Nanobody mutations at a mixed hydrophobic and charged site on holo-ACP synthase

The site on holo-ACP synthase from Micrococcales placed aromatic and aliphatic side chains close to acidic and basic ones, across helices, a strand and loops. A binder therefore had to cover nonpolar surface without cutting nearby charges off from water and leaving them unpaired. The starting binder was a 115-residue nanobody (VHH).

Target sequence: MILRNGVDIVDLTDLQRRMDRSQNDLLAAFLTKAEQDYVNGRVDRAGTRWAAKEATMKSLGLGLDVIGPHDVEVVDNGGAPGLILHGGAIRRARELNLTIWTLSLSHTPQFAIASVVAFGESHA

Starting nanobody: EVQLVESGGGLVQAGESLRLSCAASGSLKNVYLAGWYRQPPGKQREGVAAINLFENPKYAESVKGRFAISKANAKNTVYLQMNSLRPEDTAVYYCKVNTPAGEYWGQGTQVTVSS

Residues were numbered sequentially along each chain, without an antibody scheme. All structures were computed, and every reported effect rested on a model's prediction of the interface rather than on measurement.

In the starting model, the nanobody's CDR2 loop supplied Leu53 and Phe54 to a largely hydrophobic helical surface, while its Asn52 and Glu55 paired with target Glu54 and Arg18. Tyr32 and Leu33 of CDR1 lay against a target loop, and Pro100 of CDR3 met target His70. Each variant carried one nanobody mutation and was compared with the running best, initially the starting design.

Variant 1. Y59T came out level with the starting design in the prediction and was not kept. Tyr59, in CDR2, had only grazed target Leu64, and the smaller threonine did the same. The aromatic ring apparently contributed little at this edge of the interface.

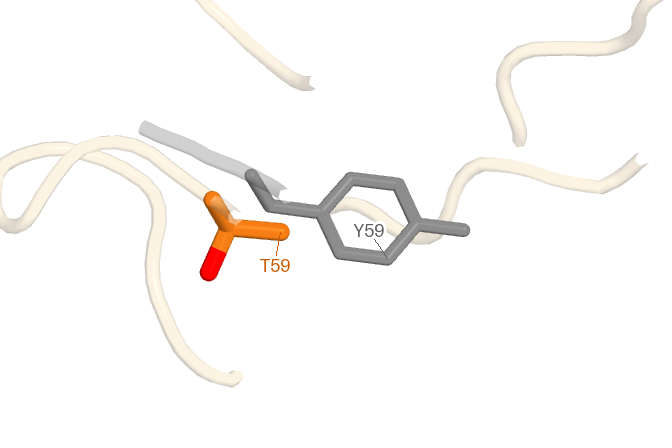
Y59T, with no target residue near enough to draw; close-ups show the old side chain in gray, the new one in orange and target residues in blue. These views use one predicted model apiece and draw its polar contacts as dashes; the discussion ignores those that don't recur across predictions.

Variant 2. L53R fell far behind in the prediction and was discarded. Leu53 of CDR2 had rested against target Leu26, Ala29 and Phe30, all nonpolar helix residues. With arginine, the complex could not be modelled with confidence, so no new contacts could be assigned. The likely difficulty was placing a long, charged side chain on a surface that offered nothing to replace its water.

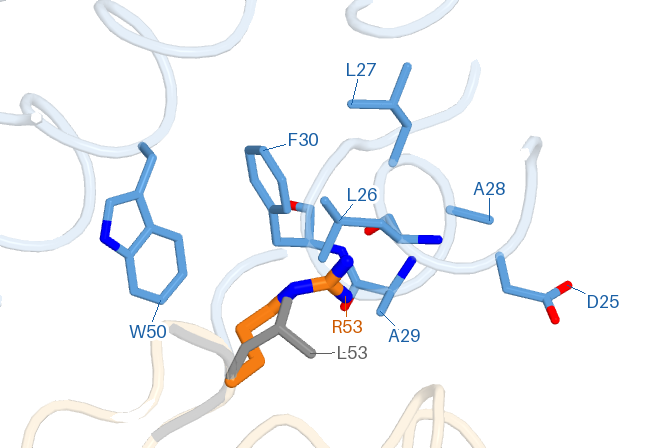
L53R, laid onto the earlier design's pose, with target Asp25, Leu26, Ala29, Phe30 and Trp50 among the residues drawn.

Variant 3. With Y32M, the design came out behind in the prediction, and tyrosine was retained. The CDR1 ring had spanned target Val66, Gly68 and Pro69, whereas methionine reached only Pro69. A broad, flat ring can lie across glycine and proline, and the narrow, flexible replacement probably covered this stretch less well.

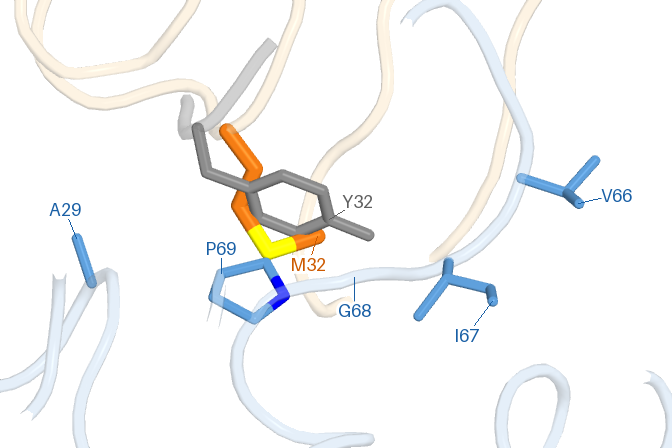
Y32M beside target Ala29, Val66, Ile67, Gly68 and Pro69.

Variant 4. The prediction put F54S behind the running best. The nanobody's Phe54 had contacted target Leu15, Arg18, Phe30 and Trp50, and its backbone had hydrogen-bonded to Arg18. Serine instead formed hydrogen bonds with target Trp50 and Glu54, while neighboring Leu53 took over the backbone bond to Arg18 and gained contact with Trp50. These additions apparently did not repay the loss of nonpolar bulk, and the mutation was dropped.

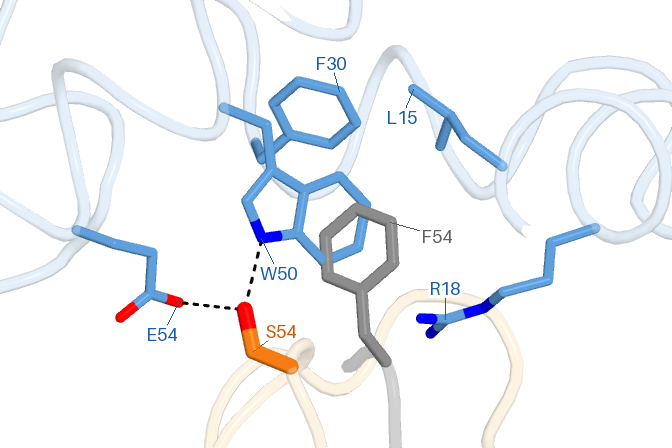
F54S among target Leu15, Arg18, Phe30, Trp50 and Glu54.

Variant 5. F54Y came out behind in the prediction and was set aside. Tyrosine added only a hydroxyl to the ring that had sat among target Leu15, Arg18, Phe30 and Trp50, yet the variant had no reliable modelled pose. The pocket may have lacked room or a partner for that hydroxyl, although no contacts were available to confirm this.

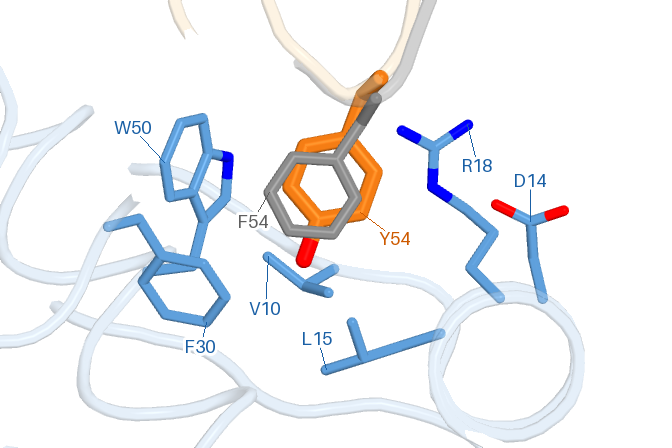
F54Y with target Val10, Asp14, Leu15, Arg18, Phe30 and Trp50.

Variant 6. F54L came out ahead in the prediction and became the running best. Leucine kept the contact with target Trp50 but gave up those with Leu15, Arg18 and Phe30, along with the backbone hydrogen bond. The nanobody's Leu53 now also lay against Trp50. Taken with the serine and tyrosine results, this suggested a preference for a nonpolar side chain of moderate size, perhaps because it let both leucines settle on the tryptophan.

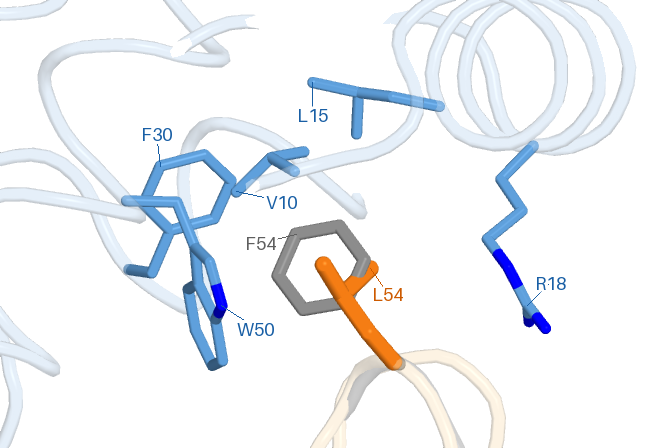
F54L with target Val10, Leu15, Arg18, Phe30 and Trp50.

Variant 7. N30D left the prediction about level and was not adopted. In the running best, Asn30 of CDR1 had touched target Asp25 and hydrogen-bonded to the backbone of Leu26. Aspartate made no stable contact, plausibly because it was repelled by Asp25, while the backbone of the nanobody's Leu54 regained the bond to target Arg18. Either the changes offset each other or the Asn30 contacts mattered little.

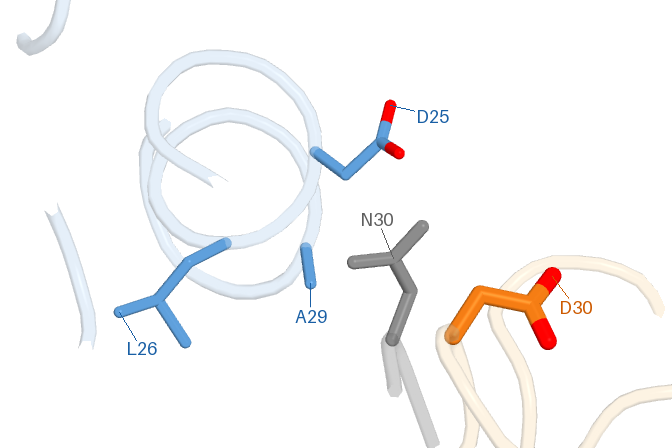
N30D near target Asp25, Leu26 and Ala29.

Variant 8. E55W finished behind the running best in the prediction and was rejected. Glu55 of CDR2 had both lain against target Arg18 and formed a salt bridge with it. Tryptophan maintained the contact but could not pair with the charge. Aromatic rings often stack favorably on arginine, but here the ring seemed a poor substitute for a carboxylate.

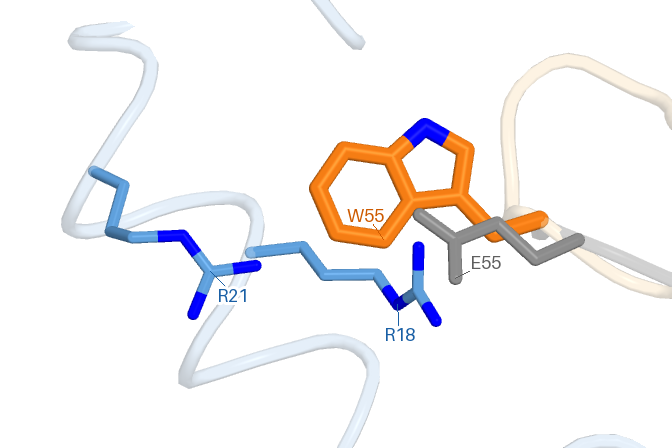
E55W next to target Arg18 and Arg21.

Variant 9. For E55Q, the prediction also placed the variant behind, so glutamate stayed. Glutamine, nearly the same shape but neutral, still touched target Arg18 without forming a salt bridge. Because both a bulky and a size-matched replacement fell behind, the negative charge was probably what this position contributed.

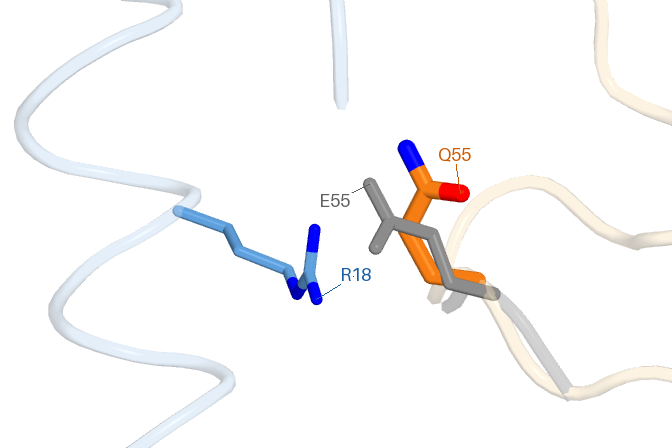
E55Q next to target Arg18.

Variant 10. N56R moved ahead in the prediction and joined F54L in the running best. Asn56 of CDR2 had made no lasting contact with the target. The longer arginine reached a target strand, forming a salt bridge with Asp8 and a hydrogen bond to the backbone of Ile9. The residue that had fared badly at position 53 probably helped here because its guanidinium group found polar partners.

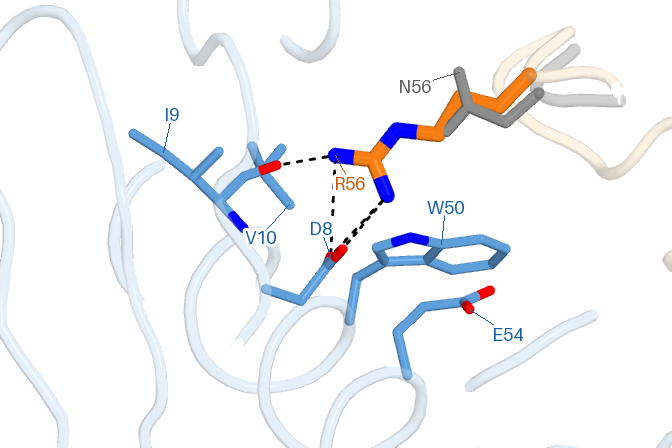
N56R with target Asp8, Ile9, Val10, Trp50 and Glu54.

Variant 11. N30H came out roughly even in the prediction and was not carried forward. In the updated running best, the nanobody's Asn30 only brushed target Ala29, whereas histidine rested on target Asp25. The added contact brought no evident benefit, consistent with a peripheral position.

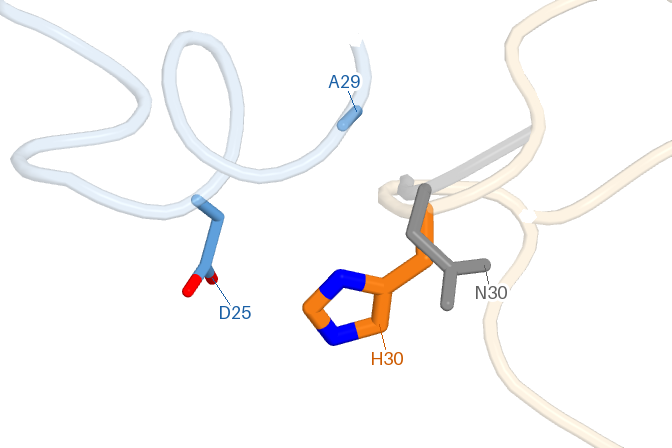
N30H near target Asp25 and Ala29.

Variant 12. A50S came out ahead in the prediction and was added to the running best. The nanobody's Ala50, in CDR2, had marginally touched target Leu64, and serine made no persistent target contact. The differences lay elsewhere: Tyr32 and Leu33 of CDR1 gained contact with Leu64, Leu33 exchanged target Val66 for Asp65, and Leu53 lost target Ala29. Serine may have acted indirectly by altering how CDR1 sat on the target loop, but its own contacts did not explain the gain.

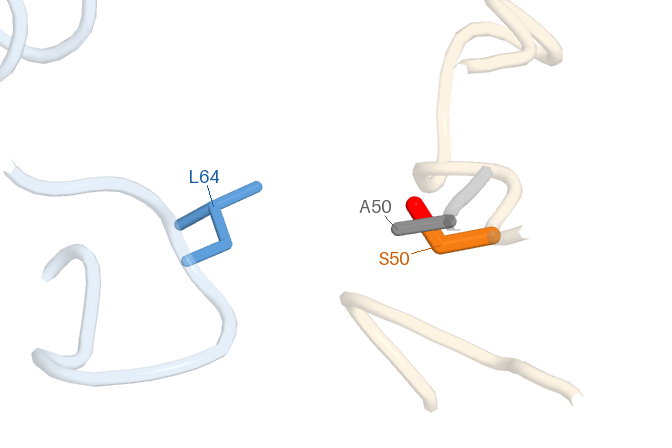
A50S near target Leu64.

Variant 13. P100T neither gained nor lost appreciable ground in the prediction, and proline was kept. At this CDR3 position, both residues lay against target Ala29 and His70. In CDR1, Asn30 picked up target Ala28 and Ala29, while Lys29 lost target Asp25. A compact side chain appeared sufficient, without a need for the proline ring.

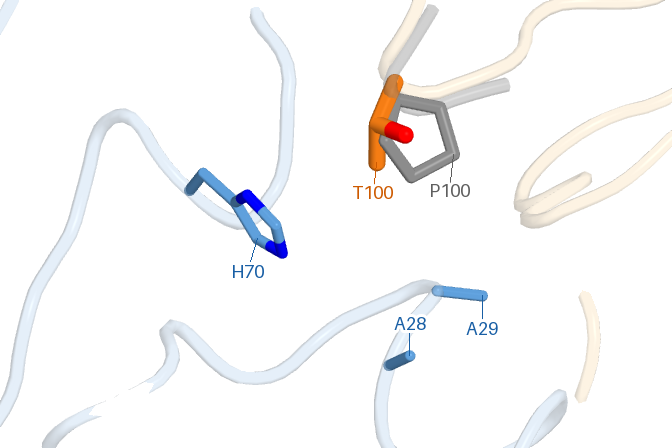
P100T with target Ala28, Ala29 and His70.

Variant 14. N30H, now tested with Ser50 present, again came out level in the prediction and was not kept. Asparagine and histidine each only skimmed target Asp25 and Ala29. The contacts of nanobody position 30 had varied from one design to the next, which suggested that it was not an anchor.

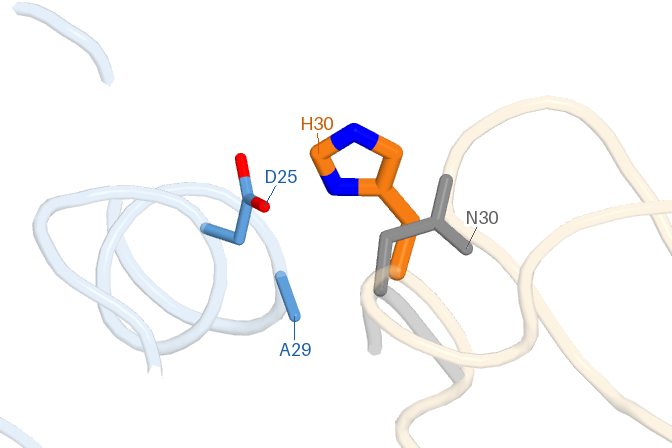
N30H in the Ser50 design, with target Asp25 and Ala29.

Variant 15. R56M dropped behind in the prediction, and arginine remained. Methionine lost the salt bridge to target Asp8 and the hydrogen bond to Ile9, and found no steady contact in their place. A restored backbone bond from the nanobody's Leu54 to target Arg18 did not make up the difference. Since neither short, polar asparagine nor long, neutral methionine engaged the strand, both reach and a charged, hydrogen-bonding tip seemed to matter.

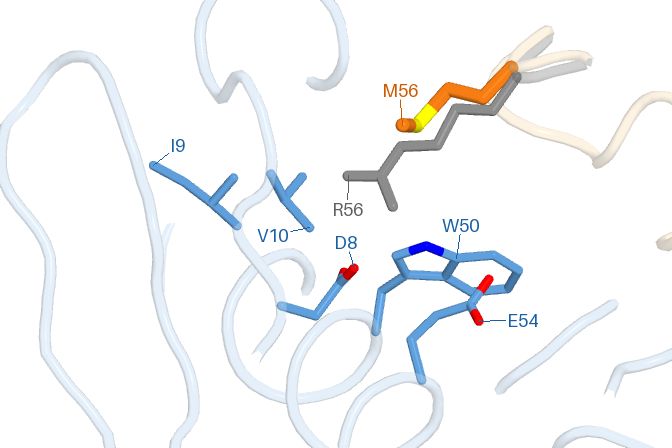
R56M with target Asp8, Ile9, Val10, Trp50 and Glu54.

Variant 16. N52W came out far behind in the prediction and was discarded. Asn52 of CDR2 had rested on target Trp50 and hydrogen-bonded to target Glu54. Tryptophan lost that bond and contacted Trp50, Met57 and Pro69, and the nanobody shifted on the target. Its Tyr32 and Leu33 left target Leu64 and its Lys29 left Asp25, while Asn30 and Tyr32 made new contacts around target Ala29. The large ring probably could not fit without displacing the surrounding interface.

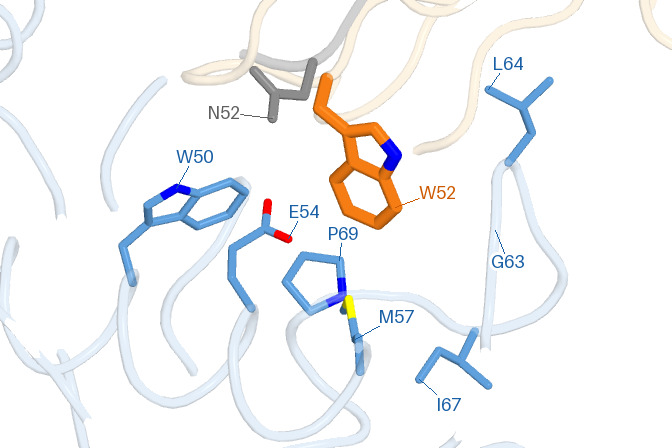
N52W with target Trp50, Glu54, Met57, Leu64 and Pro69 among the residues drawn.

The best design overall was A50S+F54L+N56R. It came out far ahead of the starting nanobody in the prediction, and its interface was modelled with confidence.

Final nanobody: EVQLVESGGGLVQAGESLRLSCAASGSLKNVYLAGWYRQPPGKQREGVASINLLERPKYAESVKGRFAISKANAKNTVYLQMNSLRPEDTAVYYCKVNTPAGEYWGQGTQVTVSS

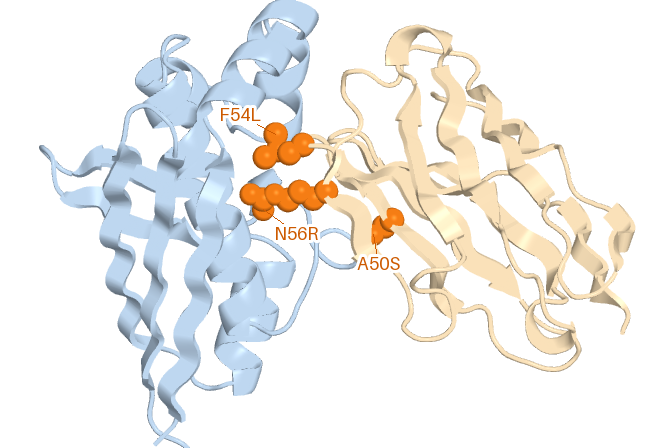
The whole final complex, with the target in pale blue, the nanobody in pale orange and side chains that differ from the start as orange spheres.

For this target, the predictions favored a CDR2 with a hydrophobic center and matched polar residues on either side. In the final model, the nanobody's Leu53 covered target Leu26, Phe30 and Trp50, and its Leu54 lay on target Val10 and Trp50. Around them, the favored side chains were a small hydrogen-bonding residue at 52 for target Glu54, an acid at 55 for target Arg18, and arginine at 56 for target Asp8 and the Ile9 backbone. A broad ring at nanobody position 32 suited target Leu64, Gly68 and Pro69, and serine was preferred to alanine at 50, apparently indirectly. Positions 30, 59 and 100 tolerated the replacements tried.

The predictions argued against great bulk at 52, a charged side chain such as arginine at 53, either serine or an aromatic ring in place of leucine at 54, and removing the charge at 55 or 56.